Q: What surface does the binder cover on this target, a TraR/DksA family transcriptional regulator from Rhizobacter sp.?

Target: MSPLTAQQTRSLELLLIEREKQLDAEIASARDATRQRNDARLGDVTDRKEGADQDVTEEVAEAETGRDITELNAVQAARLRLGAGLYGRCLDCAEPIAYARLQAQPAASRCARCQTGHEEKLGQQR

Starting binder: SDEELERAREKVRERLLADPDIVKVEASRRGDYIVFRVTRRGGGGNVVFLLVLYRDDGRIRLPALDADNWYARRLARSINRDLQ

This is the structural model for those sequences.
């Protein structure tokens, strides 16, 4: 049984759909910009200063794209959980995820407590 | 088709159970989706993760339901290659 009302679920689904669309567009745009920079670099480029500026720009763009791809994966997984009837419950403890948490982070797969535990497993813990 | 999805279900189960780290595989139908609850042997005890099998635009897809579980995502991609 879903811990969310039908209206709450529909509202969160619309947020996920819109966010997925935004992320798809941003990632596509970033990949086009990378191709254009690579094409300019493959030309007879003798300006080392211009190449160095493009390398810094590319590092920033790659980091931003990586964060977008990570979020896109989370959004897509959340949409699949919606379709499978599993959305709104923590994947680790099965307890409901607070609606306020889902409003702020529609792709959340864990309640706040289990999210903290998950992050501790990924980080250092003595 | 439903028959195609059910054939993929059995192949996914077979591939999961062939992995020596996989202890148990439970599948349930949820509408147009088949959800696999997979129990895996880990260093600190058994770990459970979810995969979903579904048909989309003529293709069979098997993503992990937890985007933060890199093991599940990698395993799903490997199995999906064998389904094609």

A: It covers a helical stretch of the target from N73 to A84, including L80 and R81, along with the loop residues L86, L91 and R110. All structures and binding outcomes here are computed estimates, and none has been measured.

Q: With the starting binder as the template, what do R30→D, Y54→M and D68→S do together?

A: Predicted binding is much weaker, and the variant has no reliable pose. In the template, R30 rests on the target's L86, Y54 on its L80, and D68 forms a salt bridge with its R110. Serine lacks the charge for that bridge, but any of the edits could be responsible.

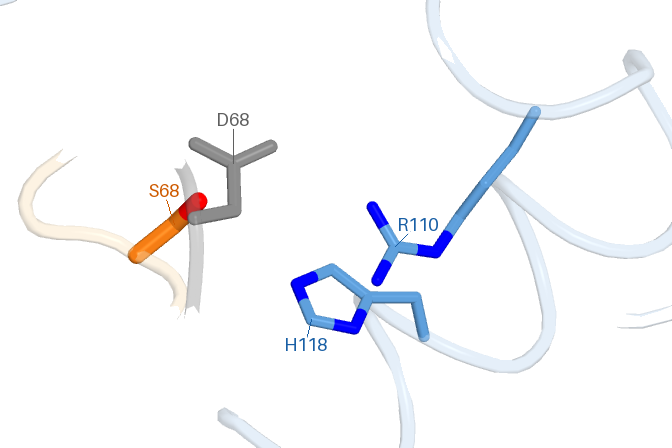
D68→S overlaid on the template's pose near the target's R110 and H118, with the old side chain gray, the new one orange and target residues blue. Only one of the repeated predictions is pictured each time, with dashes for its possible hydrogen bonds; the discussion ignores those that don't recur across predictions.

Q: What about W70→P in the binder's second helix?

A: The modelled interaction gets weaker. Neither residue keeps steady contact with the target, and the binder's R30 even gains packing on the target's A84, so contacts don't explain it. Proline may disturb the helix or the loop before it.

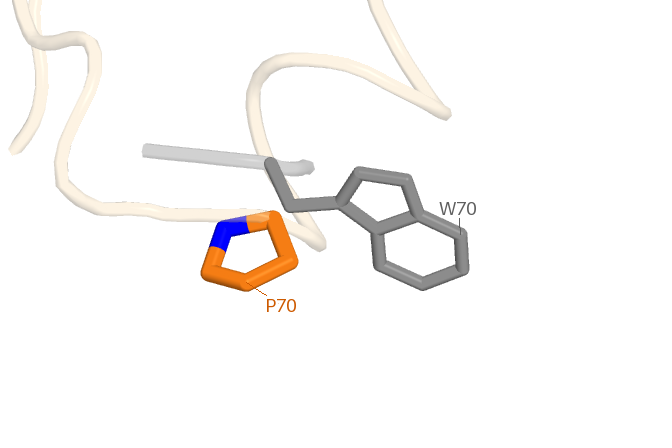
W70→P, with no target residue near enough to draw.

Q: And D66→T, A67→N and D68→E, all in that loop?

A: Predicted binding is far weaker, with no trustworthy placement of the binder. Both template aspartates pair with the target's R110, while D66 also touches its L91 and A67 sits against its N73 and A74. Removing one charge, shifting another and enlarging the alanine could each matter.

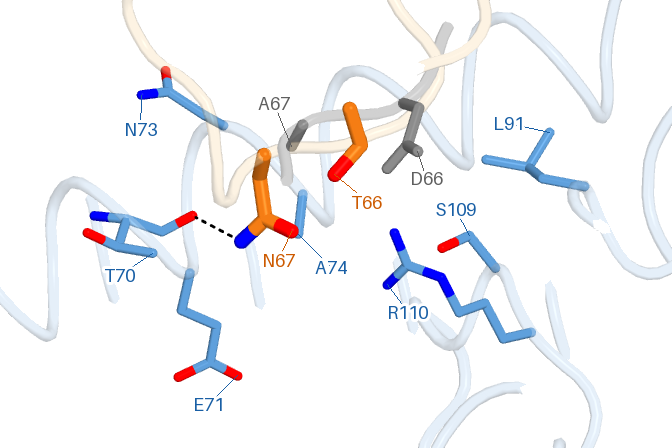
A67→N and D66→T beside the target's T70, E71, N73, A74, L91, S109 and R110.

Q: How does a variant with Y54→R, D66→E and R73→K fare?

A: The modelled interaction gets much weaker, and the pose is uncertain. The template uses these positions to reach the target's L80, L91, R110 and N73. Two edits preserve charge, while arginine puts a new one beside hydrophobic L80. That is a plausible cost, though it isn't isolated.

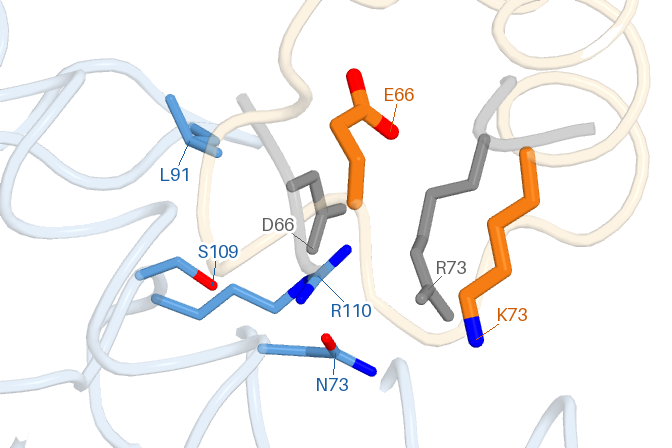
D66→E and R73→K on the template's pose, near the target's N73, L91, S109 and R110.

Q: What happens with L65→I alone?

A: Predicted binding is weaker. Leucine lies against the target's L80 and R81, with a backbone hydrogen bond to R81. Isoleucine keeps the R81 contacts but loses L80. It branches closer to the backbone, which suggests that shape matters here as well as hydrophobicity.

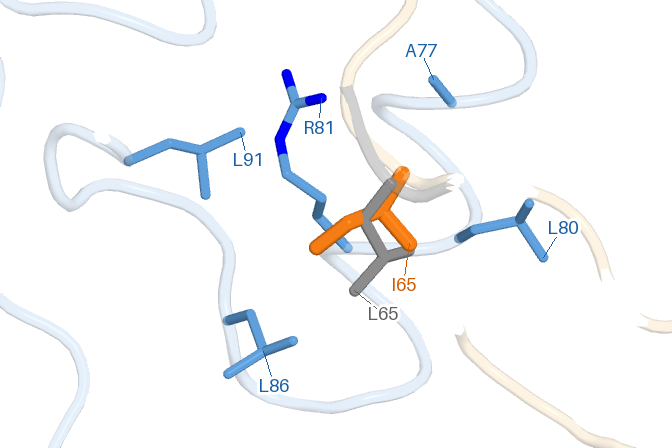
L65→I among the target's A77, L80, R81, L86 and L91.

Q: What comes of R30→K, V35→L and L65→K?

A: The modelled interaction becomes far weaker, leaving no dependable pose. R30 and V35 normally meet the target's L86. Lysine at 65 would bring positive charge next to the target's L80 and R81, probably a poor match, but the other edits may contribute.

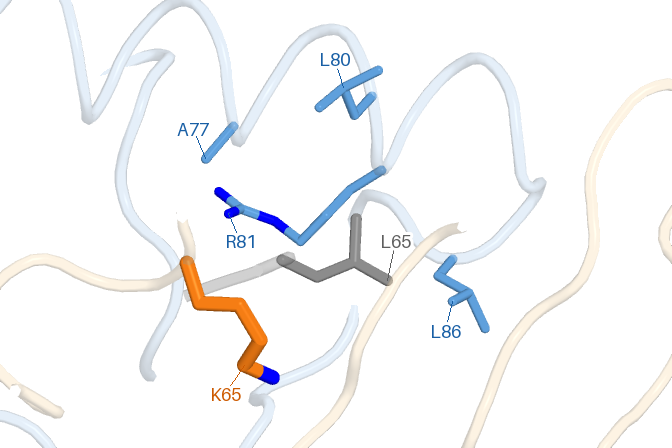
L65→K placed on the template's pose by the target's A77, L80, R81 and L86.

Q: Suppose the edits are Y54→G, L65→W and D66→E?

A: Predicted binding is much weaker, and no convincing complex emerges. Glycine removes a side chain that covers the target's L80, tryptophan may crowd its L80 and R81, and glutamate lengthens a partner of its R110. These effects can't be separated.

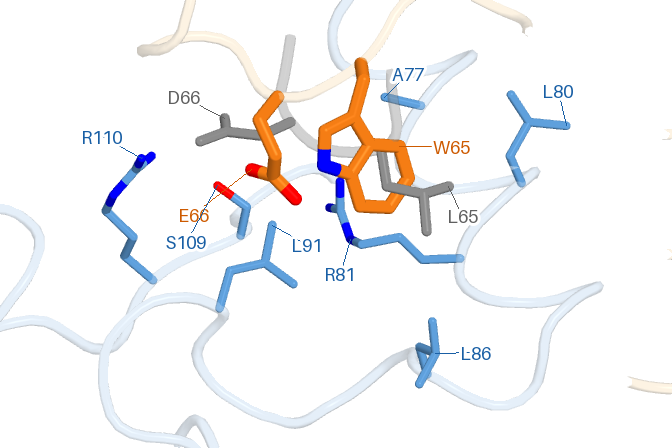
L65→W and D66→E on the template's pose, with the target's A77, L80, R81, L86, L91, S109 and R110.

Q: And Y33→I with L50→G and R73→K?

A: The modelled interaction is far weaker, with the binder's position unresolved. In the template, Y33 covers the target's G83 and A84, L50 grazes its L86 and L91, and R73 meets its N73. Glycine could destabilize the strand carrying position 50, though that is only one possibility.

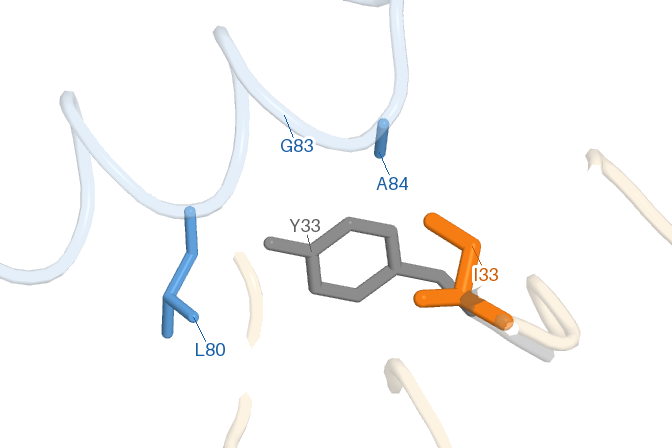
Y33→I near the target's L80, G83 and A84.

Q: What does Y33→M do by itself?

A: Predicted binding is essentially unchanged, so the template stays. Methionine covers the target's G83 and A84 as tyrosine does. These small residues apparently accept a nonpolar cover without needing a ring.

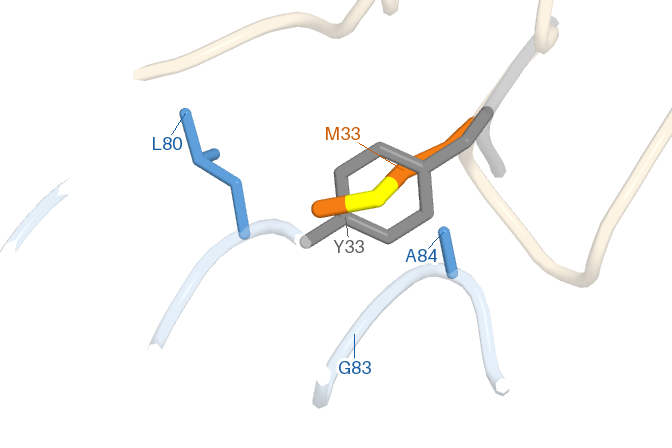
Y33→M alongside the target's L80, G83 and A84.

Q: How about P63→A?

A: The modelled interaction gets stronger, and this variant becomes the template. Proline presses against the target's L80, whereas alanine only brushes it, so contacts don't account for the gain. A less constrained backbone may help the nearby loop settle.

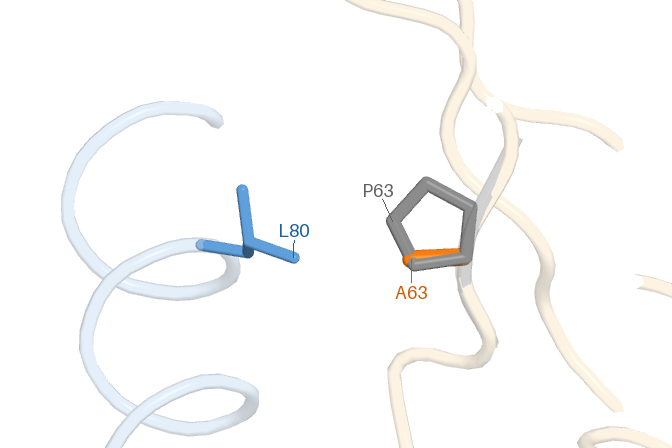
P63→A next to the target's L80.

Q: On that template, what do D66→W, A67→Q and R73→L give?

A: Predicted binding is much weaker. Tryptophan keeps contact with the target's L91 but loses the salt bridge to R110. Glutamine retains only the target's A74, and leucine hardly reaches its N73. The binder's V35 also leaves the target's L86, while its D68 gains a hydrogen bond to H118. The lost bridge is one suspect among several.

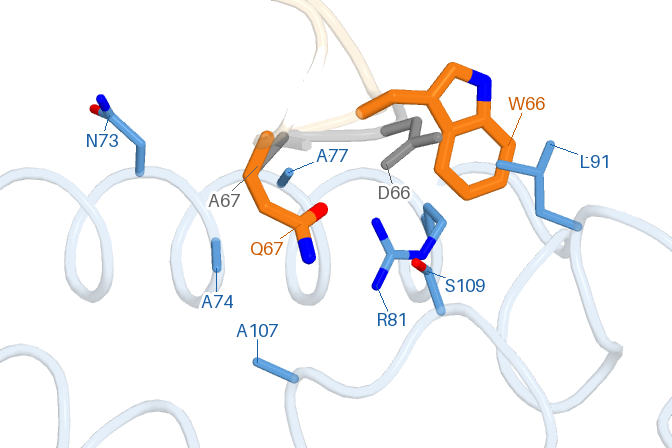
A67→Q and D66→W with the target's N73, A74, A77, R81, L91, A107 and S109.

Q: What is the effect of A64→P?

A: The modelled interaction holds about level, and the edit isn't kept. Either residue just skims the target's A77. The binder's R73 loses contact with the target's N73, apparently at little cost.

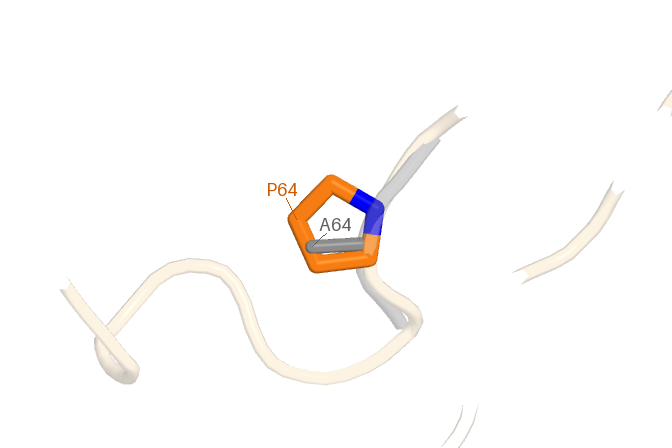
A64→P, with no target residue within drawing range.

Q: What about R30→N, G42→E and L50→W?

A: Predicted binding is stronger, and all three edits enter the template. Where leucine only grazes the target's L86 and L91, tryptophan packs against both and hydrogen-bonds to the L91 backbone. Asparagine trades arginine's L86 contact for a hydrogen bond to the backbone of the target's A84. Position 42 has no steady contact either way. The added nonpolar packing and hydrogen bonds plausibly help, but no single edit can take the credit.

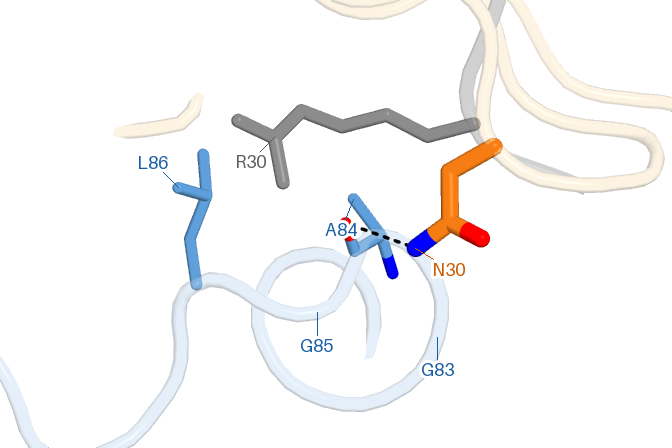
R30→N by the target's G83, A84, G85 and L86.

Q: How does A67→R affect this template?

A: The modelled interaction gets much weaker. Arginine keeps alanine's contacts with the target's N73 and A74 and adds T70. The binder's V35 gains the target's A84, while its R73 loses N73. More contacts need not mean a better fit. Since asparagine and glutamine here also appear in much weaker variants, the position probably suits a small side chain.

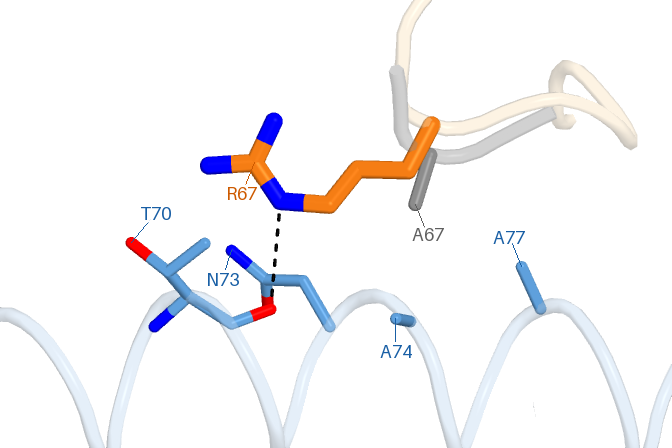
A67→R facing the target's T70, N73, A74 and A77.

Q: And V48→P?

A: Predicted binding stays about the same, so valine remains. Neither side chain touches the target consistently, and the model seems to tolerate proline at this point in the strand.

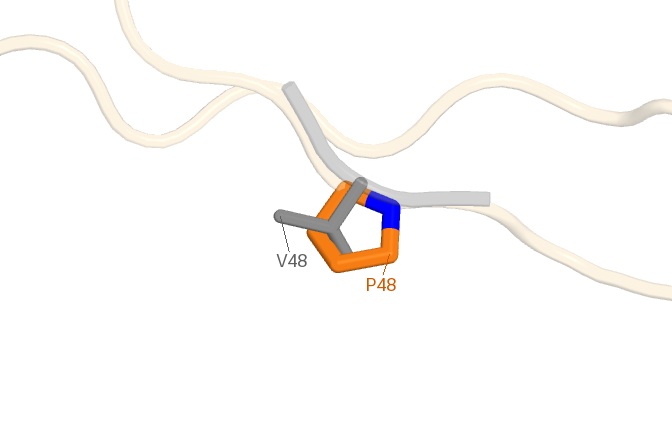
V48→P, with no target residue close enough to show.

Q: What do D19→E, A27→I and A64→P do?

A: The modelled interaction shows no clear change, and the template stands. Positions 19 and 27 have no lasting target contact before or after. Proline skims the target's L80 as well as A77, and the binder's R73 again lets go of the target's N73.

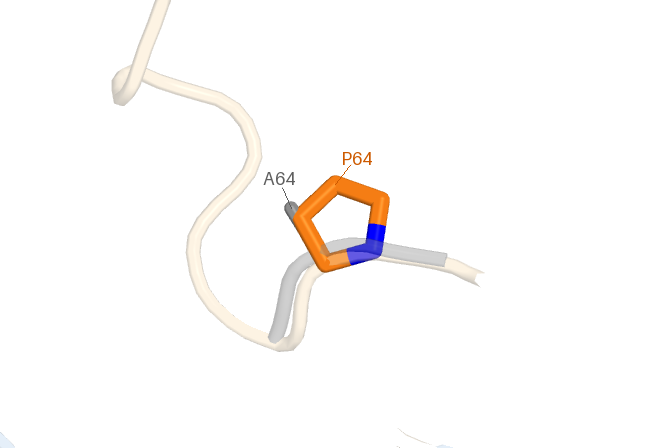
A64→P, with no target residue near enough to appear.

Q: Which design comes out best overall?

A: It is the one carrying P63→A, R30→N, G42→E and L50→W. Its predicted binding is stronger than the starting binder's, and its interface is modelled with confidence.

Final binder: SDEELERAREKVRERLLADPDIVKVEASRNGDYIVFRVTRREGGGNVVFWLVLYRDDGRIRLAALDADNWYARRLARSINRDLQ

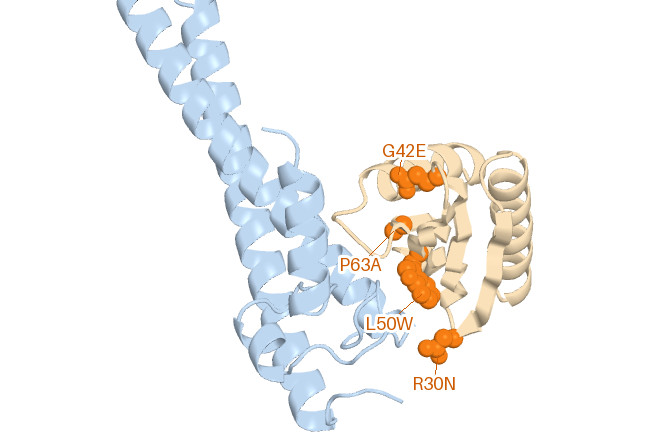
The final complex, with the target pale blue, the binder pale orange and side chains that differ from the start as orange spheres.

Q: So what does this target want from a binder?

A: The predictions favor nonpolar cover for the target's L80, L86 and L91, supplied by the binder's V35, W50, V52, Y54 and L65. Leucine does better than isoleucine at 65, and alanine better than proline at 63. Tyrosine or methionine at 33 can cover the target's G83 and A84. The binder's W50 and N30 add hydrogen bonds to the target's backbone, though their benefit is seen only jointly, alongside E42.

The predictions also favor keeping the binder's D66 and D68 opposite the target's R110, with a small A67 between them, although neither aspartate is edited alone. The binder's R73 contact looks dispensable. The clearest things to avoid are arginine at binder position 67 and proline at 70, and every variant that alters Y54, D66 or D68 has much weaker predicted binding.